The target was a CARD domain-containing protein from Branchiostoma.

Target sequence: MAESAELDETVVWSRDCLRRHRVRILDNMNDVTVRQVLDRLAERMSDEERERILCDGQVGVTTNDRIRNLLDTLPTKGQRTIDAFKRALWDCDCRFLVTEIDQIERQRES

Starting minibinder sequence: SKIEKFIKKIEKILKKKGMDKLEKEFKKDVKKLRKKKDSKSARIEIYNYVYELAEENGFDFSEVINSAV

Computed backbone of the complex, before any changes:
């Protein structure tokens, strides 16, 4: 039985959900995680979008800046991309974060 | 701190379950993870380690994790 080991796709992350949890996401992604997530979103983002998010050619860009850029880009890409972001977090060692957001969102809907 | 309370709650659960070897390894592994240069990355790795531990052993740590994250 695949109990708590599976991503709960019945909880849909809206644009408002991402806004509500912006700080929680910022606090729980690091540089490795943001890059791994972007790699998993490669089919849904252009090379130019990836470059704008990472800003690797710019001096003084922090990991939080990159996470903010990602979170600003996701709502412009549509719901399928936001769904892929949730899946990417789950697959990139952020399962604890996804589980917590889902539990809060479930409580909001009840 | 939130992470310290989290670690202690997990240790208490492992002790109550009689998992002495696992508790000892948990303490050792957490100590290593906390020595990371960046406290944010250390915290993330500890949360991930606990999730993996729960999955491998069939534990339900969801309530403890909810209070920490």
């Amino acid at each position: 039985m695949a109990e708590s080991a599976e991503l709960d796709e019945t909880v849909v992350w809206s644009r408002d959900c991402l806004r509500r949890h912006r700080v929680r996401i910022l606090d729980n992604m690091n540089d490795v995680t943001v890059r791994q997530v972007l790699d998993r979103l490669a089919e849904r983002m252009s090379d130019e979008e990836r470059e704008r998010i990472l800003c690797d050619g710019q001096v003084g860009v922090t990991t939080n800046d990159r996470i903010r850029n990602l979170l600003d880009t996701l709502p412009t890409k549509g719901q399928r991309t936001i769904d892929a972001f949730k899946r990417a977090l789950w697959d990139c060692d952020c399962r604890f974060l996804v589980t917590e957001i889902d539990q809060i969102e479930r409580q909001r809907e009840s | 701190s939130k992470i310290e309370k989290f670690i202690k709650k997990i240790e208490k659960i492992l002790k109550k379950k009689g998992m002495d070897k696992l508790e000892k390894e948990f303490k050792k592994d957490v100590k290593k993870l906390r020595k990371k240069k960046d406290s944010k990355s250390a915290r993330i790795e500890i949360y991930n380690y606990v999730y993996e531990l729960a999955e491998e052993n069939g534990f339900d740590f969801s309530e403890v994790i909810n209070s920490a994250v």

All structures and outcomes described here were computed, and none was measured in an experiment.

The first variant modified the binder through Lys40Tyr and Ile44Gln, and its predicted affinity fell sharply. In the starting design, Lys40 on helix 3 hydrogen-bonded to the target's Asn64 and to the backbone of Leu26 and Met29, while binder Ile44, a turn away, rested against target Asn28, Met29, Asn30 and Phe96. The variant could not be placed reliably on the target. Losing either the lysine's amine or the nonpolar packing could have been responsible, and the starting design was retained.

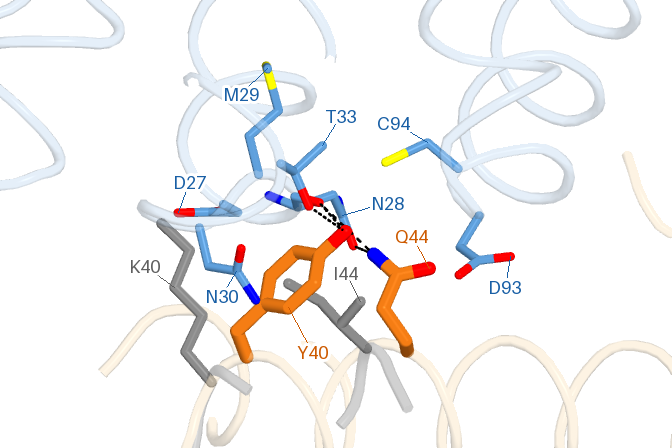
Lys40Tyr and Ile44Gln near target Asp27, Asn28, Met29 and Asn30, with old side chains in gray, new ones in orange and target residues in blue. Throughout, dashed lines are the polar contacts of just the one model drawn; some don't hold up in repeat predictions, and the text doesn't count them.

With Tyr47Lys and Ser62Ile swapped in, the design ended up a stronger predicted binder. On helix 3, Lys47 kept the tyrosine's contact with target Phe96 and added a hydrogen bond to Asn28. On helix 4, where Ser62 had only grazed target Gln103, the larger, nonpolar Ile62 lay against both Thr99 and Gln103. Either gain might have outweighed the loss of binder Arg43's hydrogen bond to the target's Asp27 backbone. Both changes were carried forward.

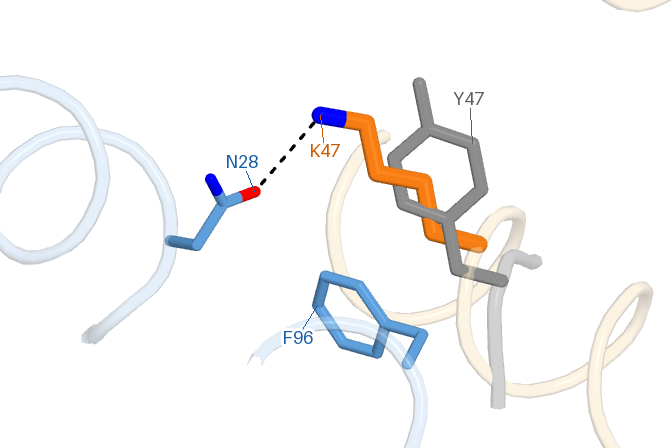
Tyr47Lys beside target Asn28 and Phe96.

The combination of Arg43Met, Asn48Asp and Phe61Leu, compared with the running best, was predicted to reduce affinity greatly. Binder Arg43 had no persistent contact at this stage, but Asn48 on helix 3 touched target Asp93 and Phe96, and Phe61 on helix 4 touched target Phe96 and Thr99. No dependable binding geometry emerged, and the changes were dropped. A new carboxylate beside Asp93 was plausibly repulsive, although its effect could not be separated from the others.

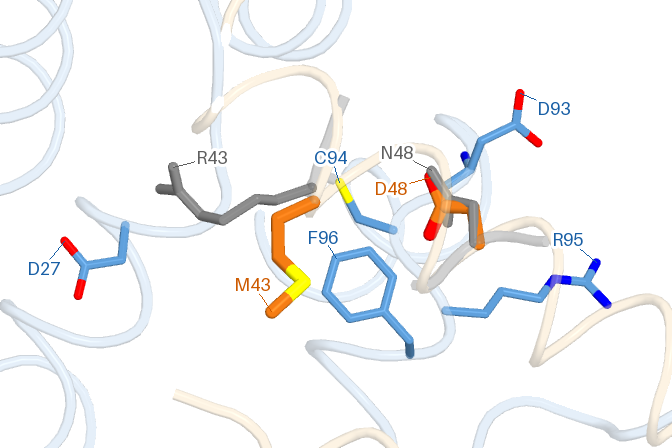
Asn48Asp and Arg43Met, overlaid on the earlier design's pose, near target Asp27, Asp93 and Phe96.

Lys40Ile and Lys47Glu were introduced next, and modelled affinity dropped steeply. Isoleucine could not supply Lys40's side-chain hydrogen bonds, and glutamate reversed the charge of the residue that had bonded to target Asn28. The complex was too uncertain to show new contacts, and neither change was kept.

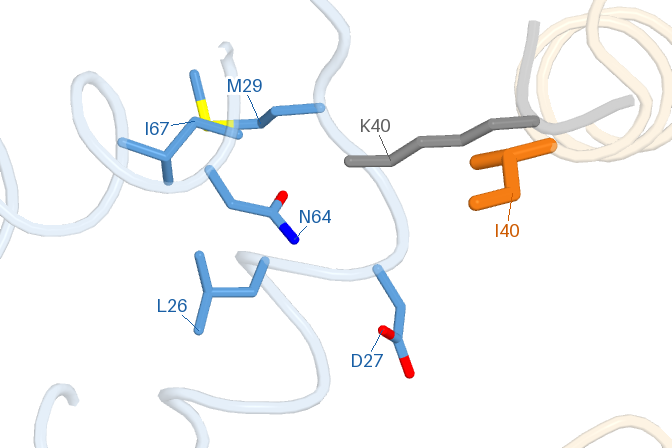
Lys40Ile, overlaid on the earlier design's pose, near target Leu26, Asp27, Met29 and Asn64.

Swapping in Phe61Tyr gave a stronger binder in the prediction. The phenylalanine had leaned on target Phe96 and Thr99, whereas the tyrosine leaned on Phe96 and Glu100 and hydrogen-bonded to the latter. Binder Ile62 also gained contact with Glu100. The added hydroxyl probably helped by offering the carboxylate a donor while the ring preserved aromatic packing. This variant became the running best.

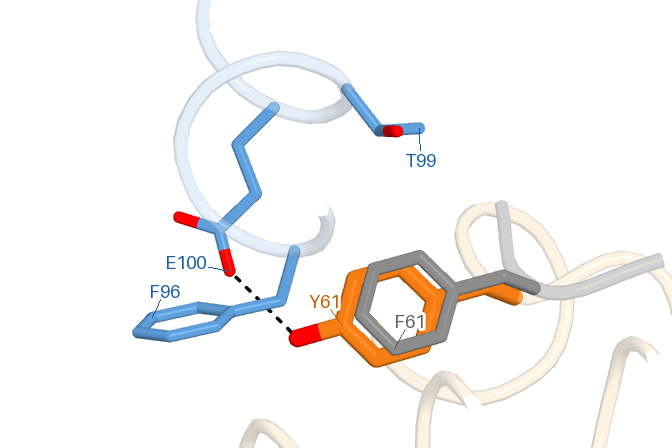
Phe61Tyr with target Phe96, Thr99 and Glu100.

Lys40Ala, relative to the running best, was predicted to reduce affinity. Lysine had reached past target Asp27 to bond with Asn64 and the backbone of Leu26 and Met29, but alanine made no lasting contact. Packing of binder Ile44 against target Asn30, and of binder Ile65 against target Glu100, also disappeared. The long, positively charged donor appeared to anchor this part of helix 3, and it was retained.

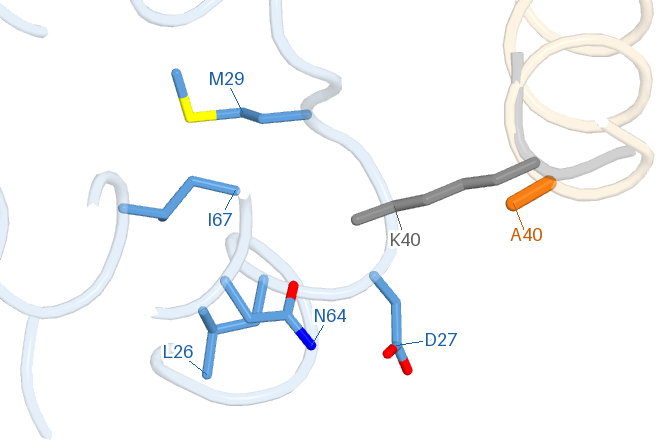
Lys40Ala with target Leu26, Asp27, Met29 and Asn64.

The binder was then modified through the reversion Lys47Tyr, and its computed affinity held roughly steady. Tyrosine still touched target Phe96 but lacked the hydrogen bond to Asn28, which binder Arg43 now supplied, perhaps in compensation. The tie suggested that Ser62Ile had contributed much of the earlier joint gain, though the background had since changed. Lys47 stayed.

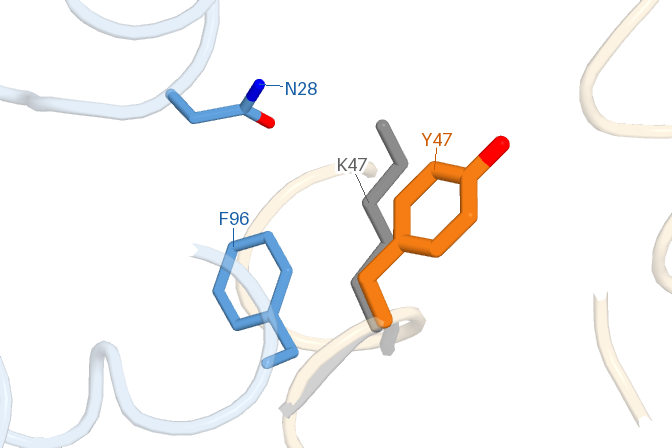
Lys47Tyr beside target Asn28 and Phe96.

With Lys40Tyr and Lys47Ile in place, the design ended up a far weaker predicted binder. Both amines were removed, one of which had bonded to the target's Leu26, Met29 and Asn64 and the other to its Asn28. No well-defined complex was obtained, so the loss could not be apportioned, and the variant was set aside.

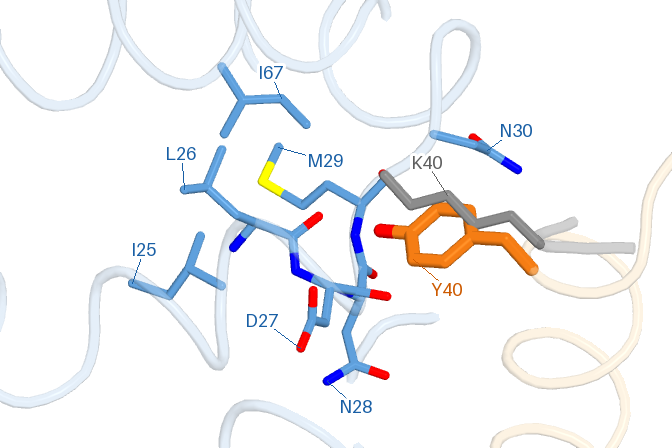
Lys40Tyr, overlaid on the earlier design's pose, near target Ile25 through Asn30 and Ile67.

Tyr51Glu, compared with the running best, was predicted to reduce affinity severely. This helix 3 tyrosine had covered target Arg95, Phe96 and Thr99. Glutamate no longer touched Thr99, and binder Ile65 lost contact with target Glu100. A new salt bridge between binder Glu55 and target Arg95 did not rescue the variant, suggesting that the patch suited a ring better than a carboxylate. Tyr51 was kept.

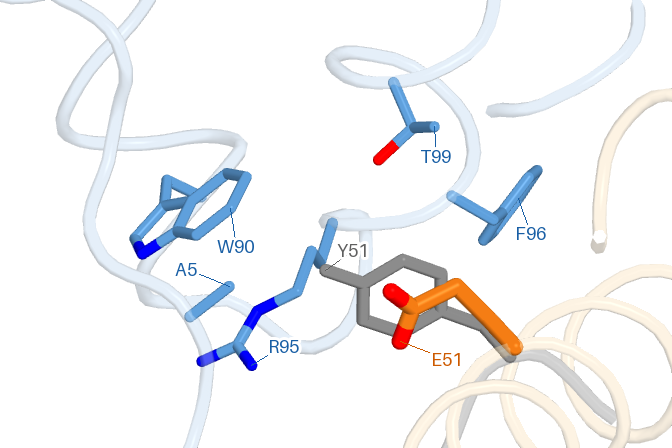
Tyr51Glu with target Trp90, Arg95, Phe96 and Thr99.

The next modification was Leu53Ala, and predicted affinity rose. Neither residue at this helix 3 position made steady contact with the target, and binder Ile65 lost its packing against target Glu100, so the contacts did not explain the gain. An adjustment in the packing of the binder's own helices was one possibility. Ala53 was carried forward.

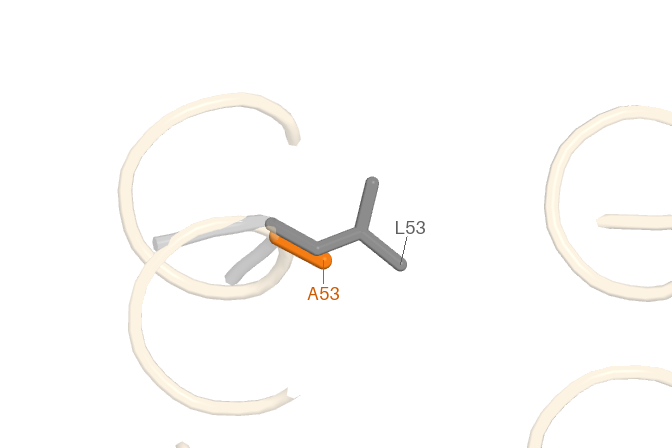
Leu53Ala, with no target residue close enough to be drawn.

Swapping in Arg43Lys, Lys47Glu and Tyr51Val left a much weaker binder in the model. In the running best, Arg43 bonded to the target's Asp27 backbone, and Lys47 now formed a salt bridge with target Glu100 alongside its earlier contacts. The variant had no reliable placement and was discarded. Glutamate may have been repelled by Glu100, and valine may have been too short to span target Arg95, Phe96 and Thr99.

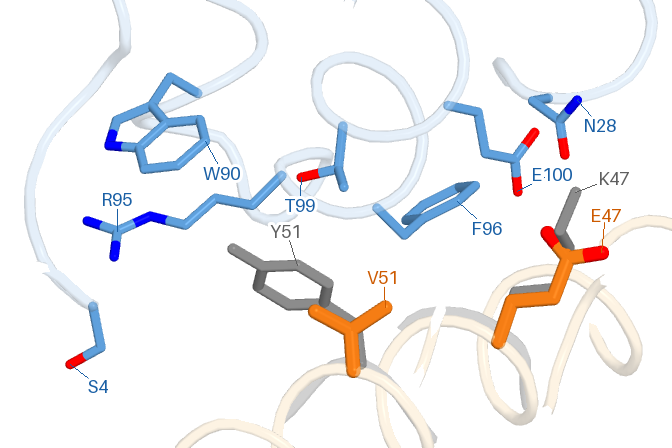
Tyr51Val and Lys47Glu, overlaid on the earlier design's pose, near target Asn28, Arg95, Phe96, Thr99 and Glu100.

Together, Ile44Phe, Gly58Glu and Tyr61His were predicted to lower affinity far below that of the running best. Ile44 had fitted between the target's Asn28 to Asn30 segment and Phe96, Tyr61 had bonded to target Glu100, and Gly58 lay in a binder loop without steady target contact. The new binding mode was uncertain. Crowding by phenylalanine, the shorter reach of histidine and reduced loop flexibility were all possible causes, and none of the changes was adopted.

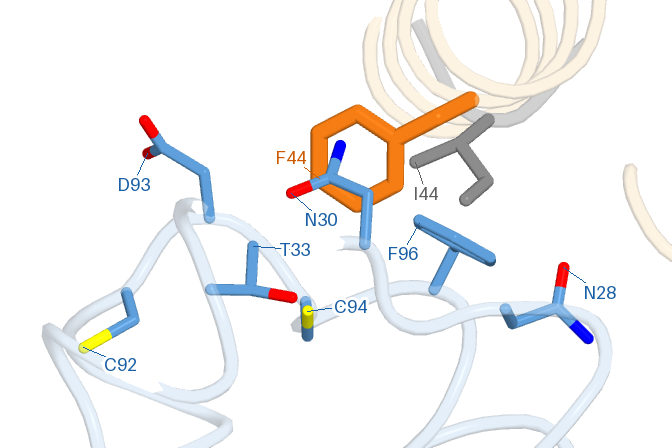
Ile44Phe with target Asn28, Asn30, Thr33 and Phe96.

The binder was altered through Lys47Leu alone, and its expected affinity fell sharply. Leucine kept the contact with target Phe96 but lost the hydrogen bond to Asn28 and the salt bridge with Glu100. Binder Arg43 picked up Asn28, as it had with Tyr47. Since tyrosine had been tolerated in an earlier background, lost charge was probably not the whole explanation, and leucine may have lacked the reach or polar tip that lysine and tyrosine share. Lys47 remained.

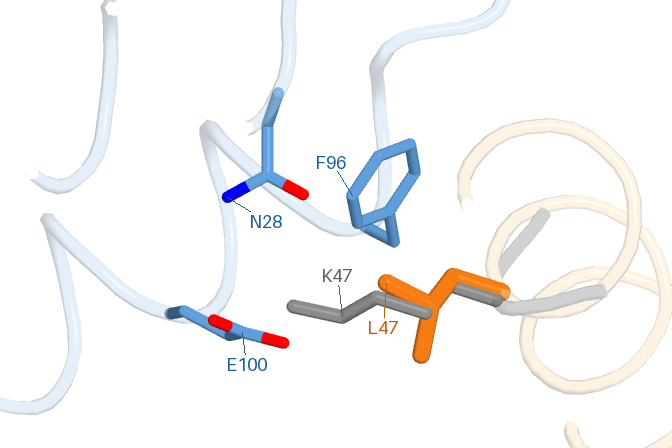
Lys47Leu with target Asn28, Phe96 and Glu100.

With Tyr51His swapped in, the design was modelled as binding much like the running best. Histidine preserved the packing against target Arg95, Phe96 and Thr99 and added a hydrogen bond to Thr99. A smaller ring therefore seemed sufficient, but the extra bond brought no evident advantage, and the change was not kept.

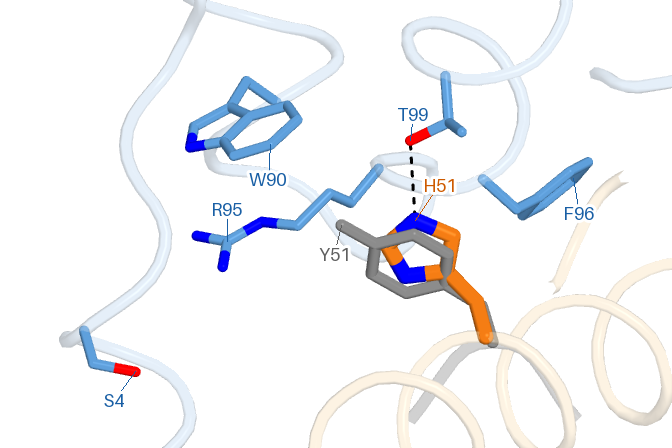
Tyr51His with target Trp90, Arg95, Phe96 and Thr99.

Glu55Leu, compared with the running best, was predicted to preserve affinity. The helix 3 glutamate had only brushed target Ser4, whereas leucine settled against Glu3 and Ser4. Binder Tyr51 also gained contact with target Glu3 and hydrogen bonds to Thr99 and the Ser4 backbone. These additions yielded no clear benefit, perhaps because the target's N-terminal loop was flexible, and Glu55 was retained.

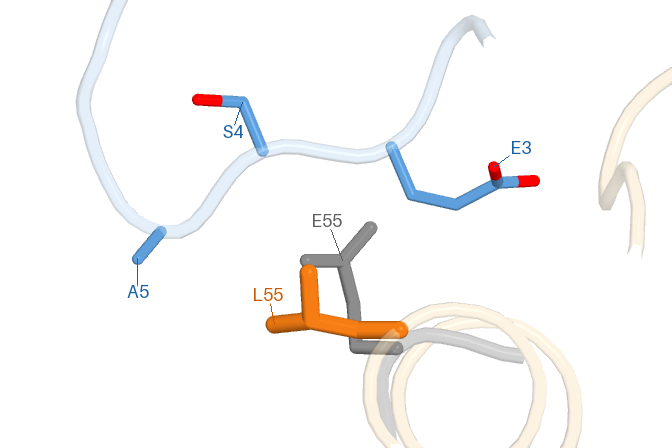
Glu55Leu beside target Glu3, Ser4 and Ala5.

Helix 3 was modified through Ile44Met, Ala54Ser and Glu56Lys, and computed affinity rose. Methionine touched the same target residues as isoleucine, namely Asn28, Met29, Asn30 and Phe96, while binder positions 54 and 56 had no stable target contact before or after. The flexible methionine may have fitted more closely, or the added positive charge may have suited the acidic target, but the contacts did not identify a cause. All three changes entered the running best.

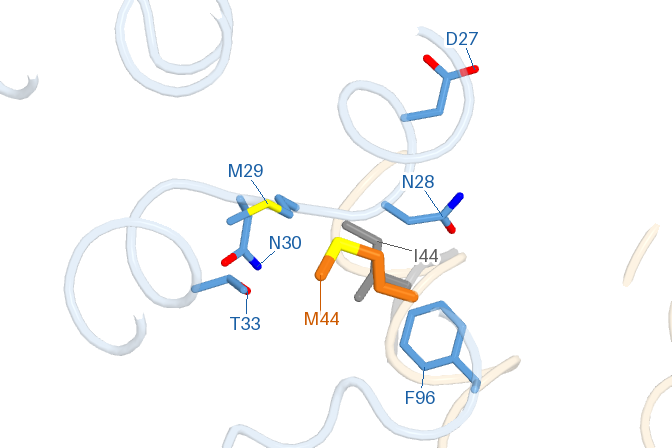
Ile44Met with target Asn28, Met29, Asn30 and Phe96.

Substituting Lys47Thr and Asn48Tyr produced a far weaker predicted binder. Lys47 had linked target Asn28, Phe96 and Glu100, and Asn48 had nestled against target Asp93 and Phe96. Threonine was probably too short for the first role and tyrosine possibly too bulky for the second, but no trustworthy complex was available to distinguish these effects. The pair was rejected.

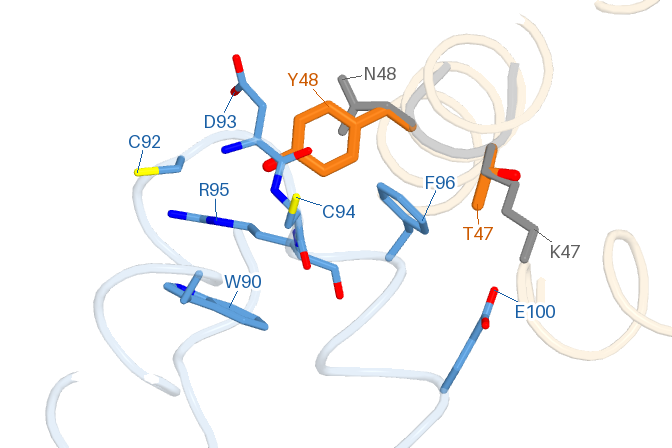
Lys47Thr and Asn48Tyr, overlaid on the earlier design's pose, near target Asp93, Arg95, Phe96 and Glu100.

Tyr51Phe, set against the running best, was predicted to leave affinity about the same. Phenylalanine covered target Arg95, Phe96 and Thr99 as tyrosine had, implying that the ring mattered here and the hydroxyl was dispensable. The running best kept Tyr51.

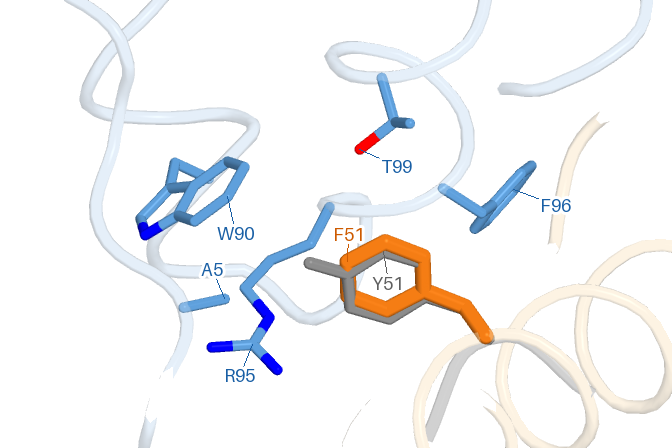
Tyr51Phe with target Trp90, Arg95, Phe96 and Thr99.

The binder was modified through Lys47Phe and Tyr61Arg, and its predicted affinity fell steeply. Both original residues had rested on target Phe96 and engaged Glu100, by a salt bridge and a hydrogen bond respectively. Although arginine could in principle pair with Glu100, the variant found no convincing position on the target. Disturbing both sets of contacts at once may have been too costly, and neither change was retained.

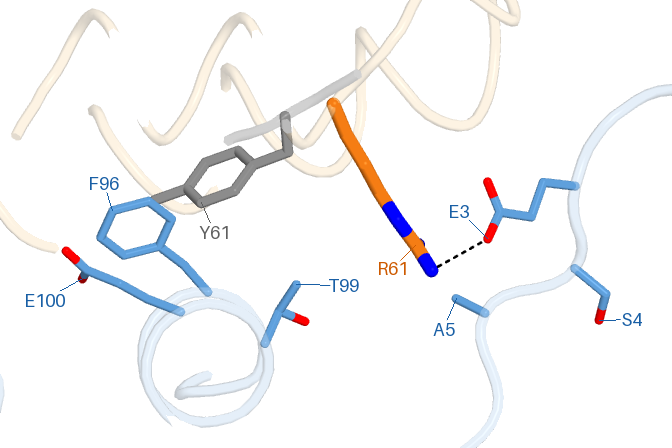
Tyr61Arg with target Glu3, Ser4, Phe96, Thr99 and Glu100.

The best design overall carried Ile44Met, Tyr47Lys, Leu53Ala, Ala54Ser, Glu56Lys, Phe61Tyr and Ser62Ile. It was predicted to bind far better than the starting design, and its interface was modelled with confidence.

Final sequence: SKIEKFIKKIEKILKKKGMDKLEKEFKKDVKKLRKKKDSKSARMEIKNYVYEASEKNGFDYIEVINSAV

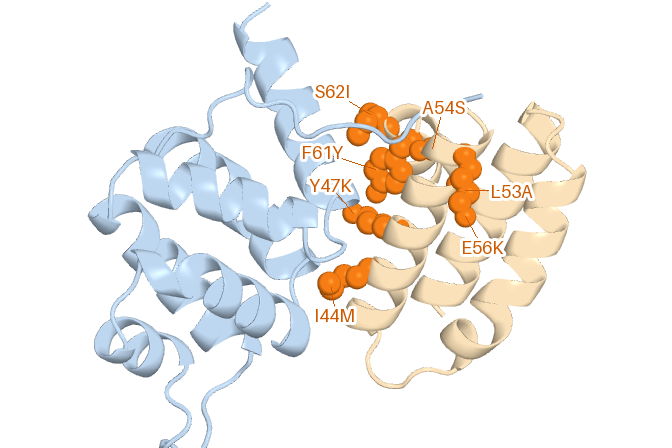
The whole final complex, with the target in pale blue, the binder in pale orange and side chains that differ from the start as orange spheres.

Overall, the predictions favored a binder that surrounded target Phe96 with side chains from helices 3 and 4 and secured the edges with polar bonds. On helix 3, they favored lysine at position 40 to reach the target's Asn64 and its Leu26 and Met29 backbone, methionine or isoleucine at 44, and a ring at 51, where tyrosine, phenylalanine and histidine served about equally. Position 47 suited lysine, which linked target Asn28 and Glu100, although tyrosine was tolerated. Binder Asn48 seemed worth preserving, though it was only replaced alongside other changes. On helix 4, the predictions favored tyrosine at 61 to bond with target Glu100 and, less directly, isoleucine at 62 against target Thr99 and Gln103. They disfavored alanine at binder position 40, leucine at 47 and glutamate at 51. On the weaker evidence of combined changes, they also argued against tyrosine or isoleucine at 40, acidic residues at 47 or 48, and bulky rings at 44 or 48.